A phenylalanine on a helix, with isoleucine, leucine and charged side chains nearby, marked the binding site on the target, a sequence from a Nocardioides acyl-CoA dehydrogenase. The binder was a nanobody of 122 residues. All structures and binding effects described here were inferred by computation, and none was observed in an experiment.

Target sequence: MTALPSPHLLDTLGTAVDARLGADHPDRAFTIKLCAEAIGFSWILSRRMPDGHVGRRARTSAALLLELAFPEMRAGVRHQLSVACEIIATGAHVPLTD

Starting nanobody: QVQLVESGGGLVQAGGSLRLSCAASGSIDSNFYFGWYRQAPGKQRELVAVINRRGLIYYADSVEGRSTISSDNAKNTVYLQLSSLKPEDTAVYYCNAFRVDRYTWDTVEDYWGQGTQVTVSS

This is the structural model for those sequences.
């Protein structure tokens, strides 16, 4: 396990998404993809400009992407997913630096 | 390869506004990020704003609330609207395009424009 997105990122996101949507949810794969993109955006910028905001940027990015893609999803579920992205981005402390 | 041409710089009074444009040409895909950086005399180049092809945006704290980055993906053109300009915003503004490897997130291509001067008078 070495680089982002690592296999662990996608597995970790899958677990977080399943906990909020259910493993059989028809939007599971697309939701994982959006969350991975938000986390990736934040980490790519952190590599170019380390500012200590990797978690917050991942959360705000995920919230935006989820709102655009799933405006009818409950706002609380979008929030929980975006917070999960923040935790994963920060806690990806992350095997990503091996 | 990618070429970037900035435009829209100039002299403006404090409190005013400017819109900078960056026209990109060449082989551009969905793994590209576009950004604006600036460099004032005697200072290091600093990030102003970044946008990706999906529309995710980041602003540096120094310009938050006073700038808007946007893109027209059909024209491969990125814009930076600056408002409430201050003399400390005086700098050469550079357009940047960089491509990342979608799996490693490493920058694999990095392109810069020649810059456009923005001068804010009191």
């Amino acid at each position: 396990m070495t680089a982002l997105p690592s296999p662990h990122l996608l597995d970790t996101l899958g677990t977080a998404v399943d906990a909020r949507l259910g493993a059989d949810h028809p939007d599971r794969a697309f939701t994982i993809k959006l969350c991975a993109e938000a986390i990736g955006f934040s980490w790519i910028l952190s590599r170019r400009m380390p500012d200590g905001h990797v978690g917050r940027r991942a959360r705000t990015s995920a919230a935006l992407l989820l709102e655009l893609a799933f405006p009818e999803m409950r706002a609380g579920v979008r929030h929980q997913l975006s917070v999960a992205c923040e935790i994963i981005a920060t806690g990806a402390h992350v095997p990503l630096t091996d | 390869q990618v070429q970037l041409v900035e435009s829209g710089g100039g002299l403006v009074q404090a409190g005013g506004s400017l819109r900078l444009s960056c026209a990109a040409s060449g082989s551009i895909d969905s793994n590209f990020y576009f950004g604006w950086y600036r460099q004032a005399p005697g200072k290091q180049r600093e990030l102003v704003a970044v946008i990706n092809r999906r529309g995710l945006i980041y602003y540096a704290d120094s310009v938050e609330g006073r700038s808007t980055i946007s893109s027209d993906n059909a024209k491969n053109t990125v814009y930076l609207q600056l408002s409430s300009l201050k003399p400390e915003d005086t700098a050469v503004y550079y357009c940047n395009a960089f491509r990342v490897d979608r799996y490693t997130w490493d920058t694999v291509e990095d392109y810069w424009g020649q810059g456009t001067q923005v001068t804010v008078s009191s």

Residues are numbered sequentially along each chain, not by an antibody scheme. Each variant was made from the baseline, the best nanobody up to that point, and compared with it.

Applied to the starting nanobody, Y58W+D106T was predicted to benefit binding. In CDR2, tryptophan kept the tyrosine's packing on target F41 and L45 and reached M49, giving up contact with R57 and a hydrogen bond to D51. In CDR3, threonine rested against target R47, where aspartate had formed a salt bridge. The salt bridge to target E37 also passed from binder R54 to R102. Neither substitution could be credited alone, and the pair became the baseline.

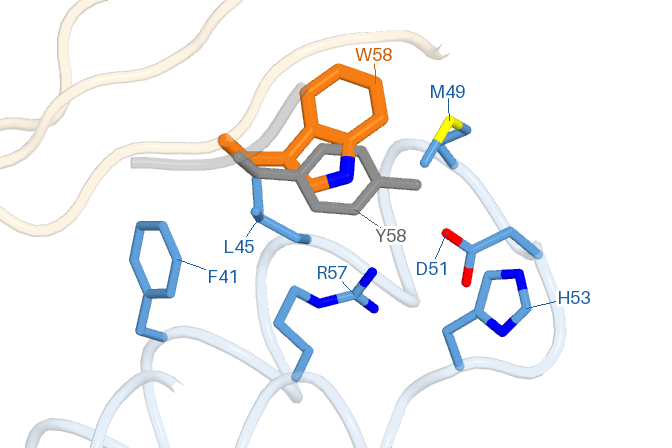
Y58W beside target F41, L45 and M49, with the old side chain gray, the new one orange and target residues blue. Throughout, dashed lines are the polar contacts of just the one model drawn; the text goes by what most predictions agree on, which may be fewer bonds.

Once T106W was introduced, the modelled interaction weakened greatly. Tryptophan lay against target R47 as threonine had, while the bridge to target E37 returned from binder R102 to R54. The bulky ring may have disturbed the seating of CDR3, so threonine was kept.

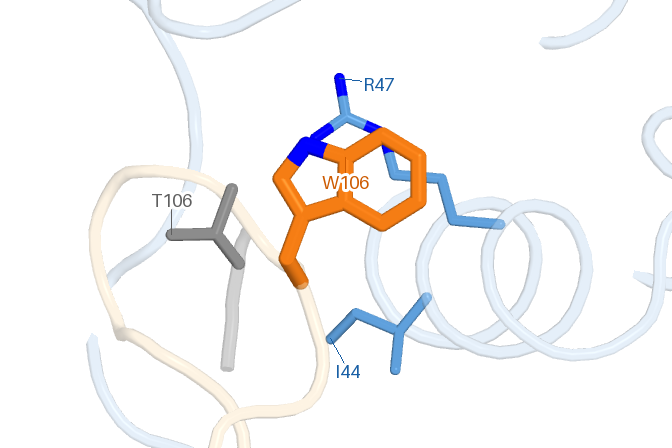
T106W with target I44 and R47.

Introducing N96I improved predicted binding. Asparagine, at the base of CDR3, had hydrogen-bonded to target R48, which isoleucine only grazed, and binder Y37 lost its bond to that arginine too. However, binder W105 gained packing on target E37, and binder T107 on target I44. The benefit was perhaps indirect, through support of the loop, and N96I joined the baseline.

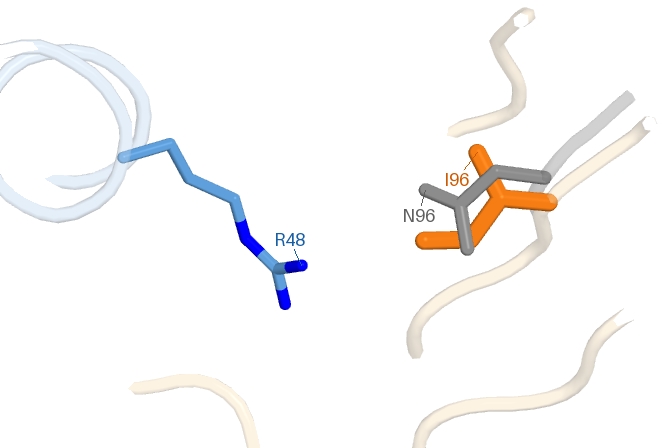
N96I with target R48.

Computed affinity following V50F+R102N decreased sharply. Phenylalanine extended the CDR2 valine's contact with target L45 to F41 and I44, but asparagine abandoned the salt bridge to target E37 and only brushed S6. Binder R54 took up the bridge. Crowding at position 50 or loss of the CDR3 arginine could have been responsible, and both substitutions were discarded.

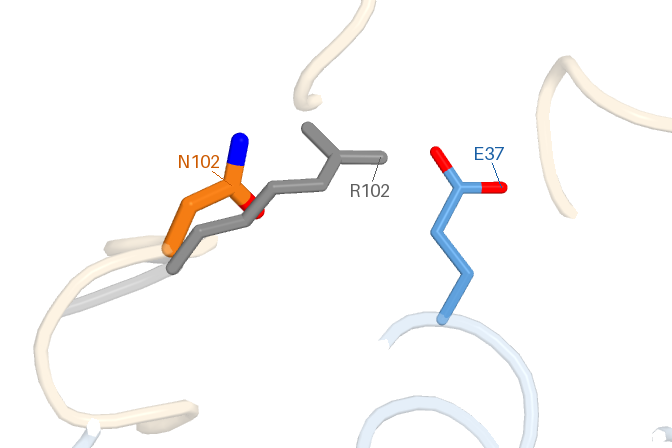
R102N with target E37.

The L56N+W58F variant lost predicted strength against the baseline. Asparagine still met target F41 and L65 and traded packing on S61 for a hydrogen bond, while phenylalanine kept the tryptophan's partners and added target R57. An amide is costly to strip of water, which may have made it a poor replacement for leucine in this largely nonpolar patch. The baseline stood.

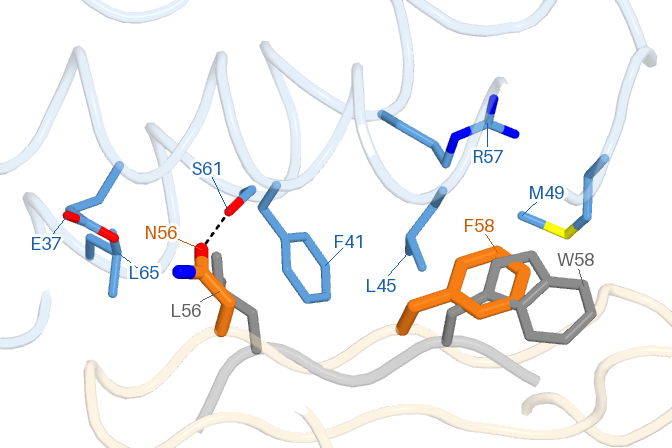
L56N+W58F among target F41, L45, M49, S61 and L65.

The pair W105M+T107Y was predicted to be highly detrimental. Methionine retained target G40 and W43 and reached P5, but lost the tryptophan's packing on E37 and its backbone hydrogen bond to R47. Tyrosine kept the threonine's contacts with target I44 and R48, adding packing on R48 and a bond to the I44 backbone. These additions apparently could not replace a broad, rigid indole, though tyrosine may have carried its own cost. Neither was kept.

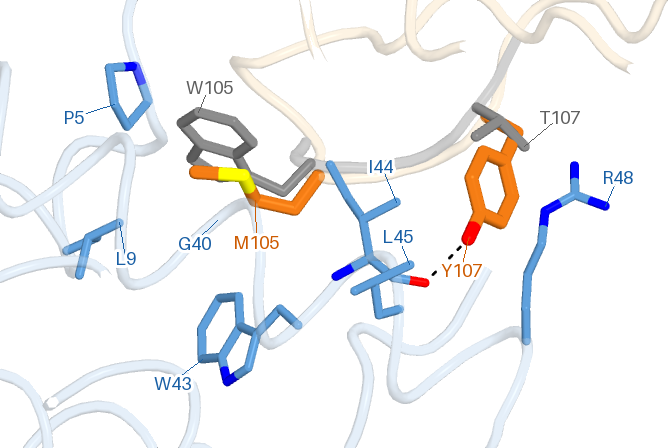
W105M+T107Y with target P5, G40, W43, I44 and R48.

With N52D+Y103G in place, the modelled interaction weakened. Aspartate packed on target F41 as asparagine had, but brought a negative charge close to target E37. Glycine preserved the backbone hydrogen bond to target S6 while losing the ring's packing on S6 and P7. Repulsion and lost packing were both plausible causes, and the pair was set aside.

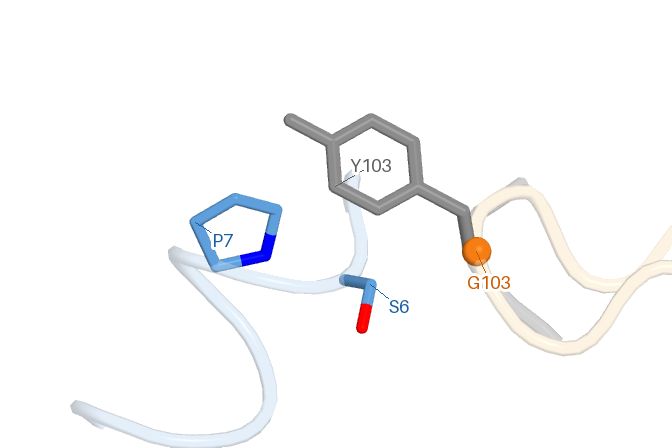
Y103G with target S6 and P7.

Introducing W105A produced a steep decline in predicted binding. Alanine touched target W43 and I44 but lost E37, G40 and the backbone bond to R47. Binder Y103 also lost its bond to target S6, and binder T107 its hold on target I44 and R48. The tryptophan, which was retained, thus appeared to brace the surrounding loop as well as cover the helix, where glycine leaves room for a flat ring.

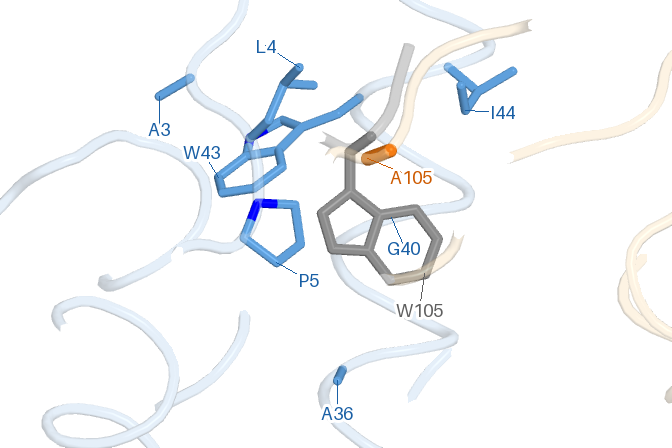
W105A with target G40, W43 and I44.

Predicted affinity following V100T+T106P fell markedly. The new side chains met the same target residues as the old, I44 and R47 respectively, yet binder R102 lost its bridge to target E37 and binder Y103 its backbone bond to target S6. Proline may have distorted CDR3, or the hydroxyl at position 100 may have suited the isoleucine poorly. The baseline was unchanged.

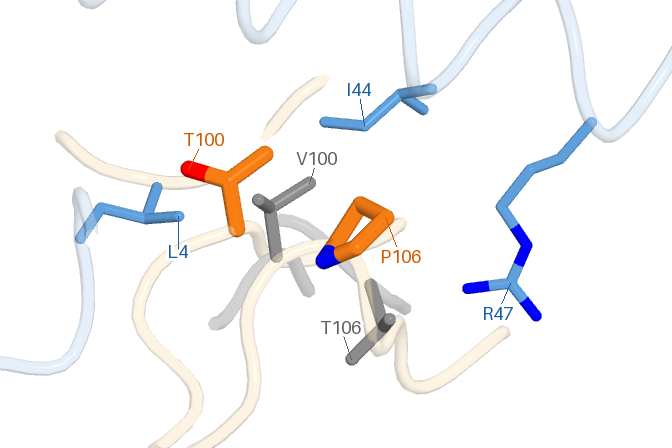
V100T+T106P with target L4, I44 and R47.

The R54L+D110E variant gained strength over the baseline in the prediction. The CDR2 arginine had packed on target L34 and E37 but lay near the like charge of K33, whereas leucine packed on E37 and L65 without that conflict. Glutamate preserved the aspartate's salt bridge to target R48 with a longer reach, and binder Y37 regained its hydrogen bond to that residue. Either substitution could have helped, and both entered the baseline.

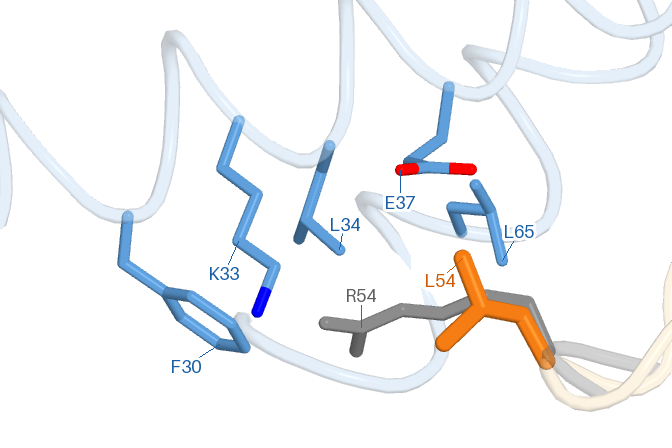
R54L with target K33, L34, E37 and L65.

Applied to this baseline, Y33L+L54F was expected to impair binding. In CDR1, leucine kept the tyrosine's contact with target F41 but lost I44. Phenylalanine at position 54 stayed on target E37 while exchanging L65 for K33 and L34. Binder F98 also left target I44, so thinner coverage of that isoleucine was one possible cause. The pair was dropped.

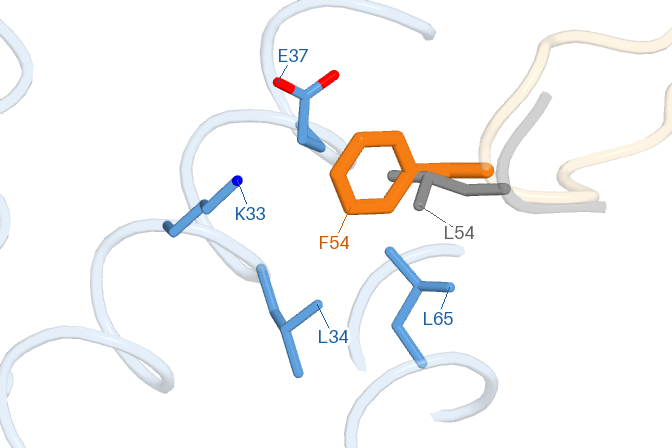
L54F with target K33, L34, E37 and L65.

Once F98H was introduced, the computed interaction became much weaker. The CDR3 phenylalanine had packed on target I44 and R48, while histidine stayed on R48 and hydrogen-bonded to it but lost I44. Nonpolar coverage seemed to be worth more here than a new polar bond, and phenylalanine remained.

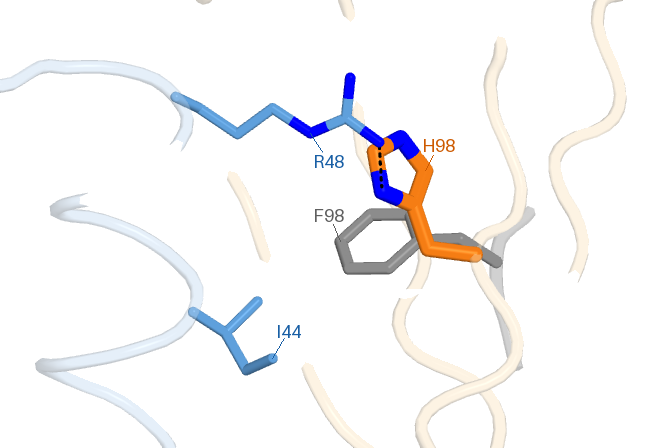
F98H with target I44 and R48.

Introducing N52T+T104F brought a large decline in predicted binding. Threonine at position 52 packed on target F41, which asparagine had by then only skimmed. At position 104, phenylalanine exchanged target P5 for A3 and a backbone hydrogen bond with L4. Binder L54 lost target L65, but the contacts did not explain so large a fall. Neither substitution was retained.

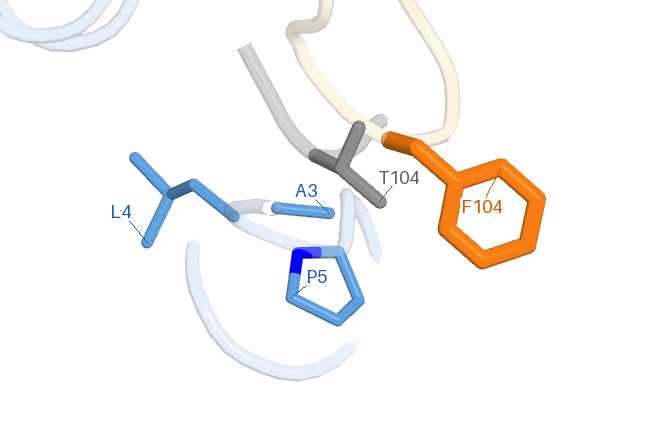
T104F with target A3, L4 and P5.

Modelled affinity following R102L+Y103H decreased. Leucine could not form the arginine's salt bridge and scarcely reached target E37. Histidine lost the tyrosine's packing on target P7 and found no stable partner. Either loss could have loosened CDR3, and the baseline was kept.

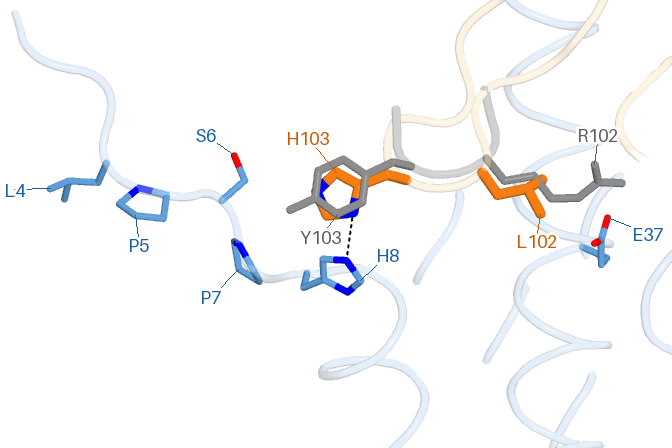
R102L+Y103H with target P7 and E37.

The L54R+E110G variant lost a great deal of predicted strength. It removed the leucine that packed on target E37 and L65 and the glutamate that paired with target R48. No reliable binding arrangement emerged, so new contacts could not be assigned. Because earlier baselines had accommodated R54, suspicion fell mainly on the loss of the acid at position 110. The variant was discarded.

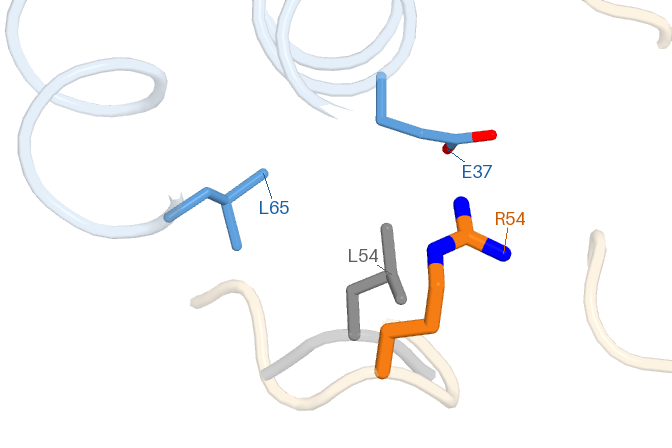
L54R with target E37 and L65, the variant laid onto the earlier design's pose.

On its own, W58F was predicted to be roughly neutral. Phenylalanine held target L45 and M49 but lost F41, suggesting that a smaller aromatic ring sufficed. This also pointed to L56N as the likelier liability in L56N+W58F, although the baseline had since changed. Tryptophan stayed.

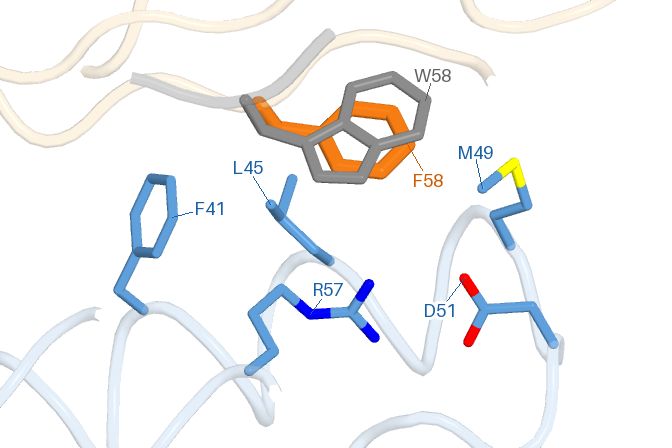
W58F with target F41, L45 and M49.

Once N52G was introduced, the modelled interaction weakened. Asparagine had made only marginal contact with target F41, and glycine did no more with E37, yet the nanobody shifted on the target. Binder Y33 gained contacts with target E37 and G40, while binder L47, L54 and R102 lost packing on target M49, L65 and E37, respectively. The asparagine may have helped to shape CDR2, and it was kept.

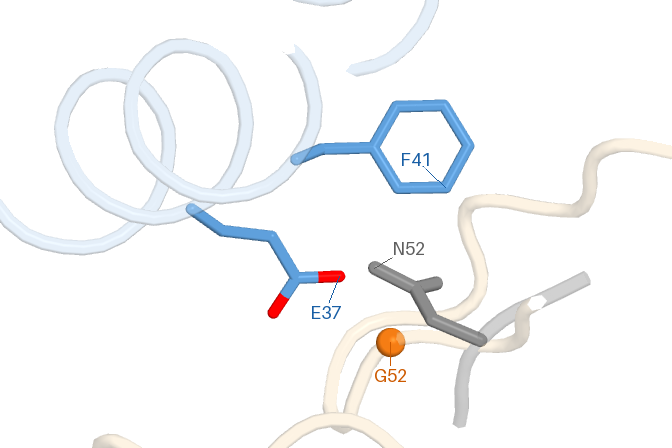
N52G with target E37 and F41.

Introducing W58Y+T106W lowered predicted binding. Tyrosine kept target L45 and M49 but lost F41, as phenylalanine had. Tryptophan at position 106 packed on target R47, which threonine had only grazed. The earlier result for T106W alone made it the likelier cause, and the baseline stood.

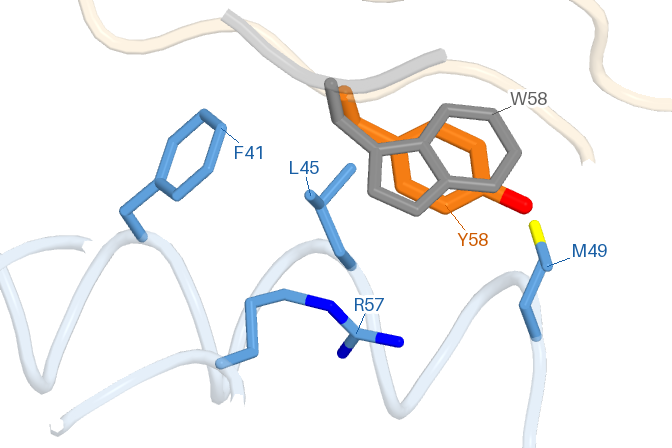
W58Y with target F41, L45 and M49.

The best design overall therefore carried R54L+Y58W+N96I+D106T+D110E. It was predicted to bind far better than the starting nanobody, and its interface was modelled with confidence.

Final nanobody: QVQLVESGGGLVQAGGSLRLSCAASGSIDSNFYFGWYRQAPGKQRELVAVINRLGLIWYADSVEGRSTISSDNAKNTVYLQLSSLKPEDTAVYYCIAFRVDRYTWTTVEEYWGQGTQVTVSS

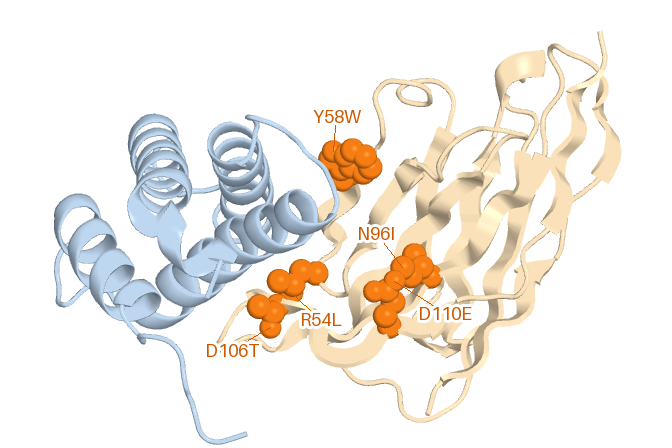
The whole final complex, with the target pale blue, the binder pale orange and side chains that differ from the start as orange spheres.

For this target, the predictions favored nonpolar coverage of the helix bearing F41, I44 and L45, with complementary charges alongside. In the binder, that meant tryptophan at 105 against target G40 and W43, phenylalanine at 98 against target I44, and tryptophan or phenylalanine at 58 against target L45 and M49. Isoleucine at 96 and asparagine at 52 were preferred despite little direct contact. Evidence from paired substitutions, which was less specific, supported tyrosine at binder positions 33 and 103, valine at 50 and 100, leucine at 54 and 56, arginine at 102 opposite target E37, and an acid at 110 opposite target R48. The predictions disfavored shrinking binder W105, replacing its neighbor T106 with tryptophan or possibly proline, placing an acid near target E37, and trading nonpolar packing for an extra hydrogen bond.